Client: The target is a PsbP C-terminal domain-containing protein from Gammaproteobacteria.

Target sequence: MKKLKALILGLVGASSVASAEVEMKYYPSAGDVFEVQAPADWQQNANSDYLSISSPDGRVSITASAYSKEGGSLQEFAEYRFSSVQDFYTPQTEVRSIESGVLREYEGVWPGESVPTYYAVAAVEVGKAFVSVTVVTDRKDYDENKPMYIKIFETIKLNS

Starting binder: PFRKRGRRLSAAAIKAFLEFLARKSREDDGELAIKEFFEPLSDFIDPDLLTILYYFYNRDRRRR

Folding the sequences together gives this model.
């Protein structure tokens, strides 16, 4: 029976495949209207009108707010949100489609600061609501973690 | 159909906000003071601006 110990597999040498997996959980908005996924060890800030979550090291901030549709389209909602971005932010992308929404990314230097911040704005349709989600971080973090942020934008759920 | 929430800030106002946040990040009760400062503003502060304010506050805390 010893012949199977030796070997088999196979899977040698090519074990350099890295798999990064961050445990995620849902964070509820005030009043339990909607929930946003984010890493399980992040910190939710108290607020009465919107959801706000920060990474433990303060490197990343995420905020989300739900809006009634008011007879408007997702395109109209997105234009409203993108037009609100501060003047010192410069678009880094065109408006891009994501599942159930659109995304635009910006970078800028705040007055009195010397290091740019990276700023992603998503506008998504979730059931009967529109939700605006923003991520503020640095370029390096965003480039390294963009798939996670896209997943966050695409997994917002409305509580019944 | 969507009404404007929040307002653009002048460069001087932004700088003053950032200096205020930096000072509060160094105080033992800074988190409470920040909550008390922002709570009255929640009716008209755009979530976009709030995200950025929390980013700077938390960044400044980690620089201590």
């Amino acid at each position: 029976m010893k012949k199977l110990k030796a070997l088999i597999l196979g899977l040698v040498g090519a074990s350099s495949v890295a798999s990064a997996e961050v445990e995620m959980k849902y964070y509820p908005s005030a009043g339990d209207v909607f929930e946003v996924q984010a890493p399980a060890d992040w910190q939710q800030n108290a607020n009465s009108d919107y959801l706000s979550i920060s990474s433990p090291d303060g490197r990343v901030s995420i905020t989300a707010s739900a809006y009634s549709k008011e007879g408007g389209s997702l395109q109209e909602f997105a234009e409203y949100r993108f037009s609100s971005v501060q003047d010192f932010y410069t678009p880094q992308t065109e408006v891009r489609s994501i599942e159930s929404g659109v995304l635009r990314e910006y970078e800028g230097v705040w007055p009195g600061e010397s290091v740019p911040t990276y700023y992603a704005v998503a506008a998504v349709e979730v059931g009967k609501a529109f939700v605006s989600v923003t991520v503020v971080t640095d370029r390096k973090d965003y480039d390294e973690n963009k798939p996670m942020y896209i997943k966050i934008f695409e997994t917002i759920k409305l509580n019944s | 159909p969507f009404r404007k929430r929040g307002r653009r800030l002048s460069a001087a106002a932004i700088k003053a906000f950032l200096e205020f946040l930096a000072r509060k990040s160094r105080e033992d009760d800074g988190e409470l003071a920040i909550k008390e400062f922002f709570e009255p503003l929640s009716d008209f502060i755009d979530p976009d601006l709030l995200t950025i304010l929390y980013y700077f506050y938390n960044r400044d805390r980690r620089r201590r």

Consultant: All the structures and binding effects here are computed predictions, not laboratory measurements.

Client: Say we engineer Arg59Ile into the binder. Gain, loss, or no real change in binding?

Consultant: A predicted loss. Arg59, in the binder's third helix, forms a salt bridge with target Glu113. Isoleucine can offer no polar interaction there, and the variant has no reliable modelled placement.

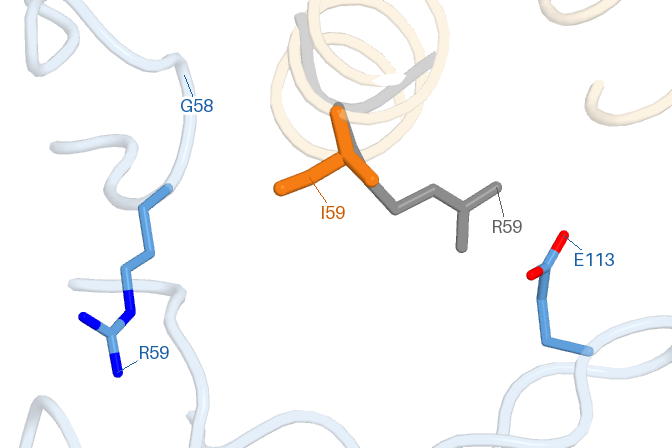
Binder Arg59Ile near target Gly58, Arg59 and Glu113, with the old side chain gray, the new one orange and target residues blue. Dashes in these pictures mark polar contacts in a single prediction; the discussion ignores those that don't recur across predictions.

Client: Suppose Arg59Ser is introduced instead. What happens to binding?

Consultant: Probably little change, by prediction. Serine gives up the salt bridge but hydrogen-bonds to the backbone of target Gly58. Together with isoleucine, this suggests that polarity matters here more than charge. The starting design remains the running best.

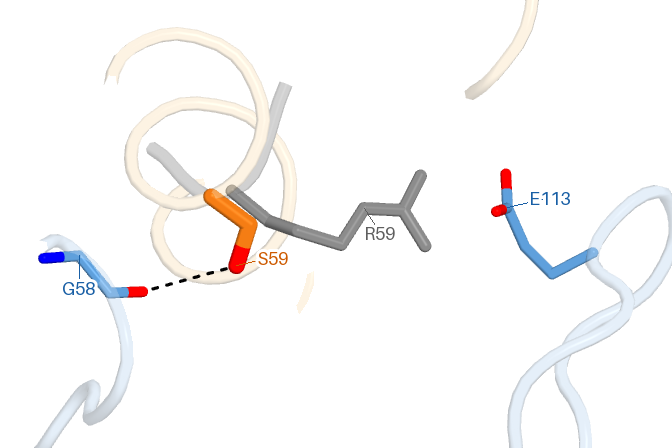
Binder Arg59Ser with target Gly58 and Glu113.

Client: Would Arg5Glu be a gain or a loss?

Consultant: A computed loss. Arg5, in the binder's opening loop, lies against target Tyr67 and hydrogen-bonds to it. The glutamate variant cannot be placed with confidence, so it is only an inference that negative charge suits this spot poorly.

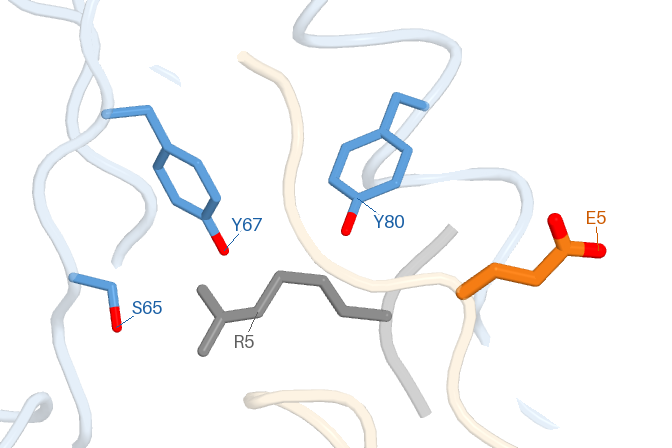
Binder Arg5Glu near target Ser65, Tyr67 and Tyr80.

Client: How does the Thr51Ala variant bind compared with the running best?

Consultant: About equally, in the model. Thr51, in the third helix, hydrogen-bonds to target Ser61, Thr63 and Thr134 and touches Val136. Alanine has only contacts with target Tyr50 and Thr63. A new hydrogen bond from binder Ser42 to target Asp49 may compensate. We keep threonine.

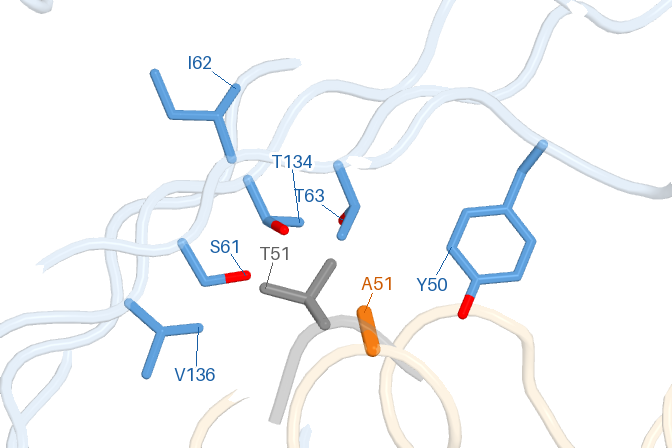
Binder Thr51Ala among target Tyr50, Ser61, Thr63, Thr134 and Val136.

Client: Does Ile14Met reduce the binder's hold on the target?

Consultant: No, the predicted hold is much the same. Ile14, in the first helix, rests on target Phe88, Trp110 and Pro111. Methionine, also hydrophobic, keeps the latter two, while binder Asp48 gains a hydrogen bond to target Thr134. Isoleucine stays.

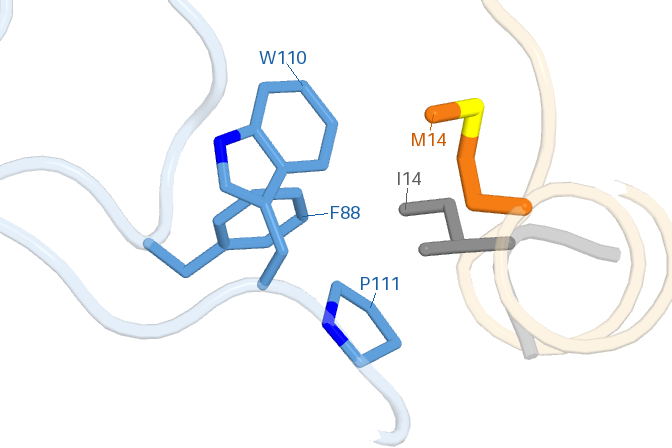
Binder Ile14Met with target Phe88, Trp110 and Pro111.

Client: Say we make Arg7Lys. Gain, loss, or no real change?

Consultant: No real change is expected. This loop arginine only grazes target Gln86, and lysine keeps the charge with no lasting contact, so little seems at stake.

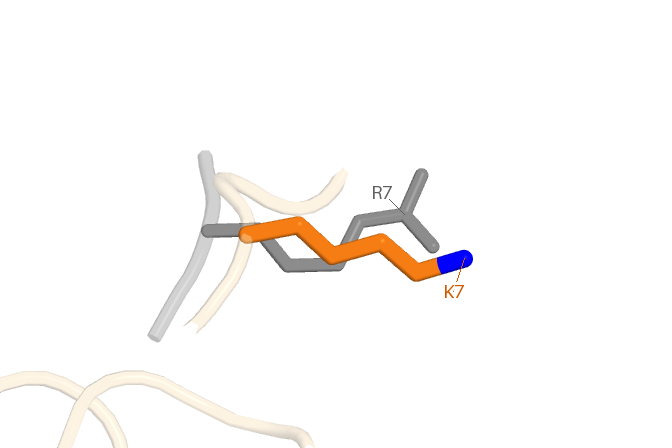
Binder Arg7Lys, with no target residue close enough to draw.

Client: Suppose Arg5Lys and Arg62Thr go in together. What happens?

Consultant: Likely little change in predicted binding. Lys5 loses target Tyr67 and just brushes Tyr80, but unlike glutamate it stays positive. Near the third helix's end, Thr62 keeps arginine's contact with target Asp57 and adds a hydrogen bond to its backbone. Their separate effects are unknown, and neither is carried forward.

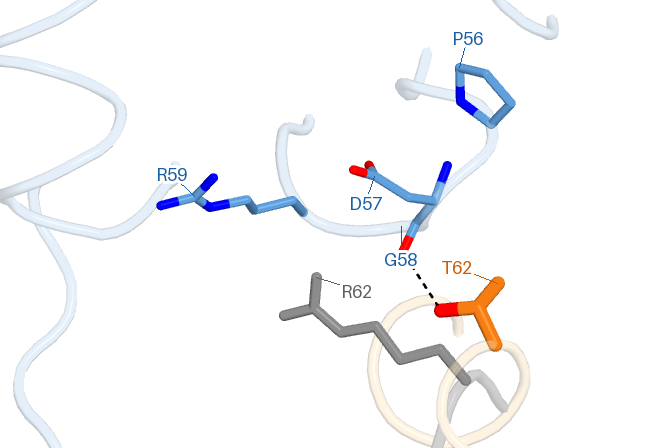
Binder Arg62Thr beside target Pro56, Asp57, Gly58 and Arg59.

Client: Would Arg8Glu be a gain or a loss?

Consultant: A loss, as modelled. Arg8, in the opening loop, forms a salt bridge with target Asp87 and hydrogen-bonds to the backbone of Ser83 and Val85. Glutamate would plausibly repel Asp87, though no trustworthy arrangement emerges to show this.

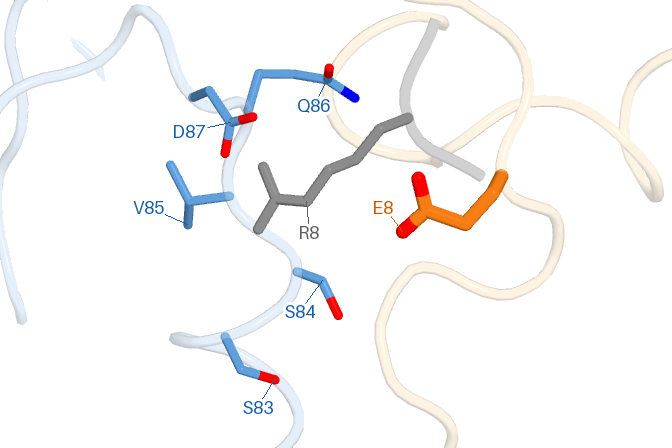
Binder Arg8Glu, laid onto the earlier design's pose, beside target Ser83, Val85 and Asp87.

Client: How does Lys4Arg compare with the running best?

Consultant: Its computed binding is similar. Lysine in this loop skims target Tyr80, and arginine skims Tyr80 and Ser84. Both are positive and peripheral, and we keep lysine.

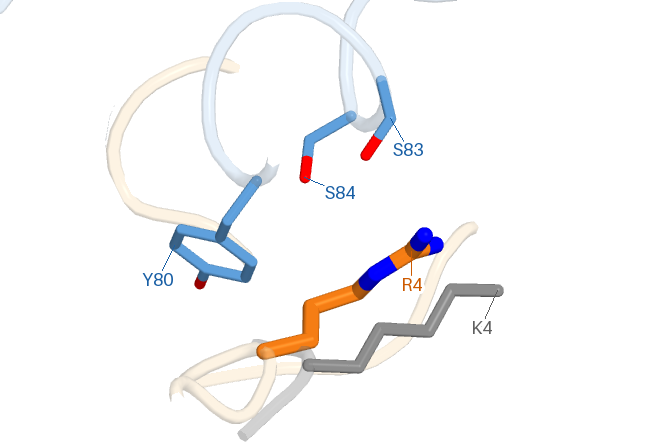
Binder Lys4Arg near target Tyr80, Ser83 and Ser84.

Client: Does Ile52Gly reduce the hold?

Consultant: No, the predicted hold becomes firmer. Ile52, in the third helix, leans on target Trp110, whereas glycine hardly meets Trp110, Tyr119 or Val136. The binder shifts: its Arg5 forms a salt bridge with target Asp49, and its Ala11 and Leu18 reach target Asp87 and Phe88, respectively. Binder Arg8 loses its salt bridge and backbone hydrogen bonds. Removing bulk may let the binder settle better overall. This becomes the running best.

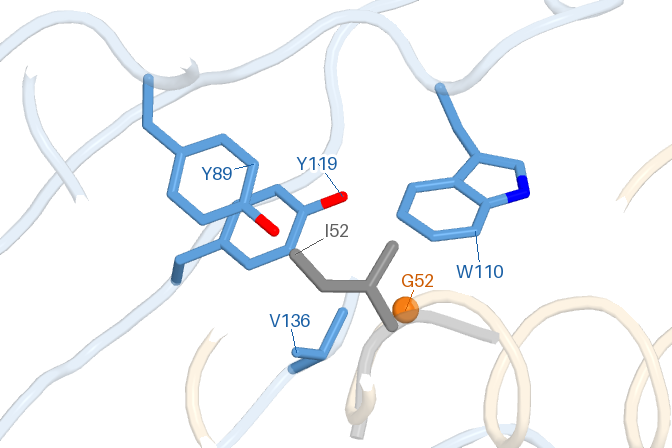
Binder Ile52Gly among target Tyr89, Trp110, Tyr119 and Val136.

Client: Say we add Ile14Met to that design. Gain, loss, or no real change?

Consultant: A predicted loss. Binder Ile14 now rests only on target Phe88, and with methionine the binder's position is uncertain. The contacts don't say why, but a mutation tolerated in one pose need not be tolerated in another.

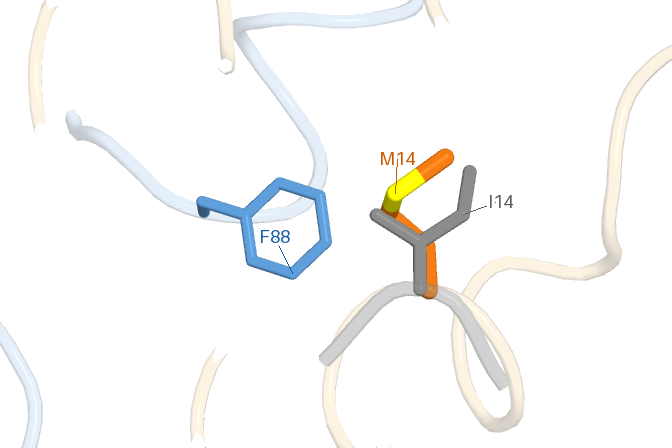
Binder Ile14Met beside target Phe88.

Client: Suppose Phe2Lys is introduced. What happens?

Consultant: Probably little change in modelled binding. Phe2, in the opening loop, nestles among target Lys69, Gly72, Glu76, Phe77, Tyr80 and Phe130. Lysine lies along target Ala66, Tyr67, Ser68 and Ala129 instead. Binder Arg3 takes over from Arg5 in pairing with target Asp49 and bonds to the backbone of Ala66, so rearrangement may offset the lost ring. Phenylalanine stays.

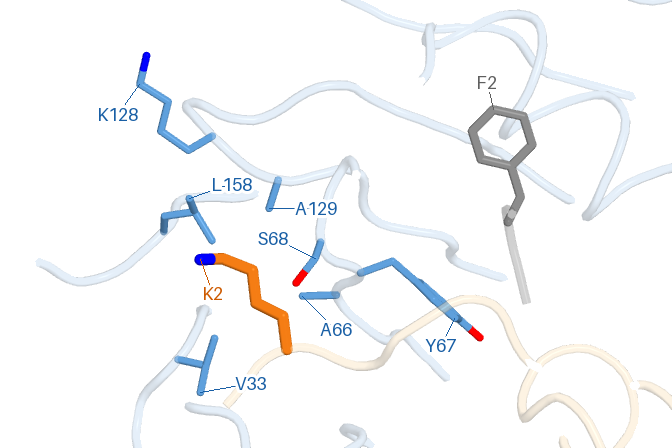
Binder Phe2Lys, with the old binder laid onto the new pose, near target Ala66, Tyr67, Ser68 and Ala129.

Client: Would Glu39Arg with Gly52Val be a gain or a loss?

Consultant: A computed loss. In the second helix, Glu39 scarcely reaches target Ala46, while arginine contacts Asn47. Val52 presses against target Trp110 and Tyr119, and the contacts that binder Arg5, Ala11 and Leu18 gained with glycine disappear. That fits a preference for little bulk at 52, although Arg39 may share the blame.

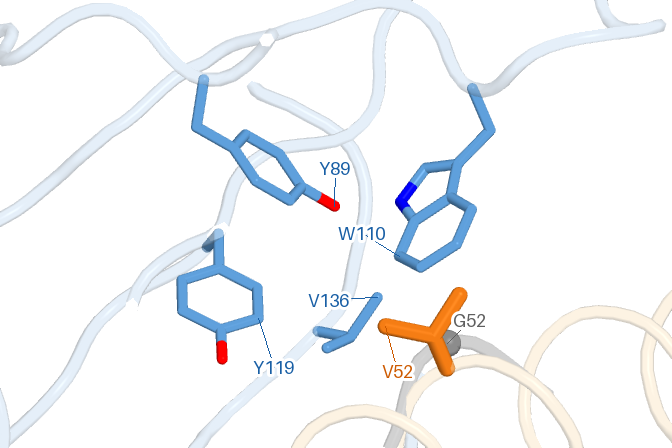
Binder Gly52Val among target Tyr89, Trp110, Tyr119 and Val136.

Client: How does Leu53Phe compare with the running best?

Consultant: It is predicted to bind more tightly. Both side chains sit in the third helix against target Trp110, and an aromatic ring may fit that broad indole better. Elsewhere a couple of contacts go, as does a close approach between two negative charges, binder Asp43 and target Asp49. The cause is uncertain, but Phe53 joins Gly52 in the running best.

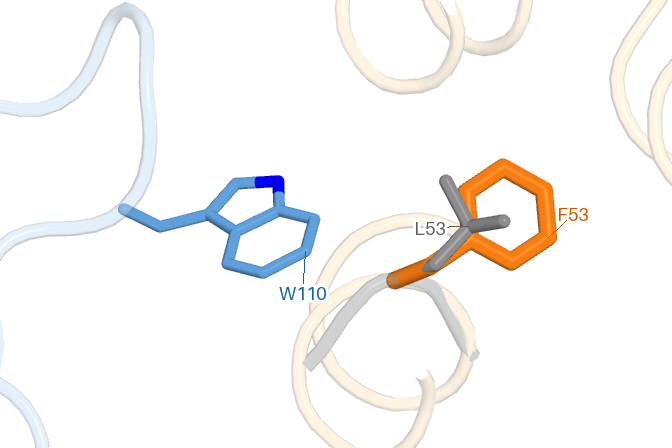
Binder Leu53Phe against target Trp110.

Client: Do Arg3Trp and Asp43Lys together reduce the hold?

Consultant: No, the modelled hold strengthens. Arg3 makes only glancing contacts, whereas Trp3 fills the pocket of target Tyr67, Lys69, Gly72, Glu76, Phe77, Tyr80 and Phe130, largely where binder Phe2 sat. It also hydrogen-bonds to target Arg81 and the backbone of Ser68. In the second helix, Asp43 has no steady partner and Lys43 just brushes target Ser48. The contacts point toward tryptophan, but neither mutation appears alone, so the credit stays with the pair. Both join the running best.

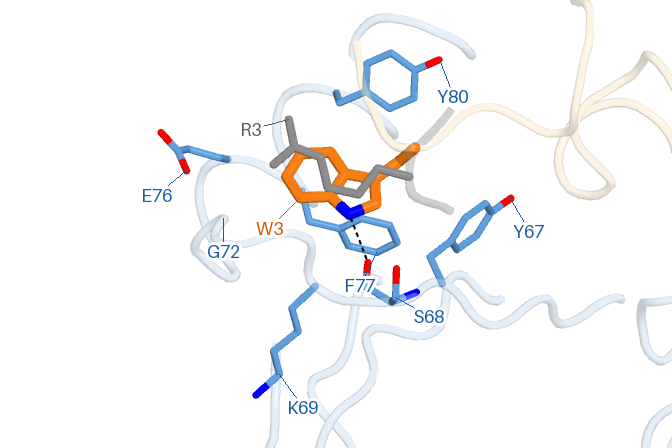
Binder Arg3Trp among target Tyr67, Ser68, Lys69, Gly72, Glu76, Phe77 and Tyr80.

Client: Say we make Phe38Leu. Gain, loss, or no real change?

Consultant: No real change is predicted. Either side chain in the second helix only grazes target Tyr50, so the ring seems to add little. The running best stands.

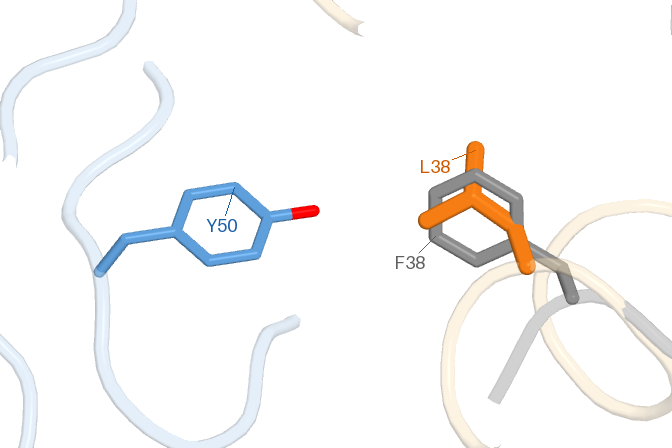
Binder Phe38Leu near target Tyr50.

Client: Which design is best overall?

Consultant: The one carrying Arg3Trp, Asp43Lys, Ile52Gly and Leu53Phe. Its predicted binding is far better than the start's, and its interface is modelled with confidence.

Final binder: PFWKRGRRLSAAAIKAFLEFLARKSREDDGELAIKEFFEPLSKFIDPDLLTGFYYFYNRDRRRR

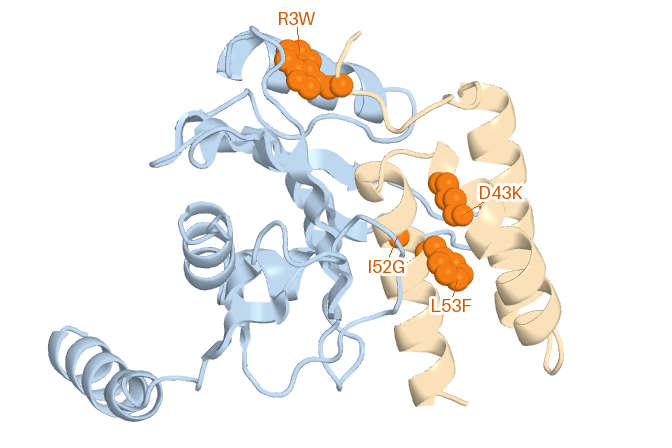
The whole final complex, with the target pale blue, the binder pale orange and side chains that differ from the start as orange spheres.

Client: What does this target want from a binder?

Consultant: The predictions favor an aromatic anchor from the opening loop, here Trp3, in the pocket around target Phe77, Tyr80 and Phe130. They also favor hydrophobic cover for target Phe88 and Trp110, supplied by binder Ile14, Leu18, Leu49, Phe53 and Phe56, with glycine at 52 apparently leaving room to settle.

The third helix carries much of the remaining interface. Binder Asp48 pairs with target Arg81 and hydrogen-bonds to Ser132 and Thr134, while binder Thr51, Tyr54 and Tyr55 lie across the target's strands, though alanine at 51 is tolerated in the starting design. The predictions favor a polar side chain at binder position 59, near target Glu113, and positive ones at 5 and 8.

They argue against glutamate at 5 or 8, isoleucine at 59, methionine at 14 once Gly52 is present, and probably branched bulk at 52. Conservative swaps at the peripheral positions 4, 7 and 38 are expected to change little.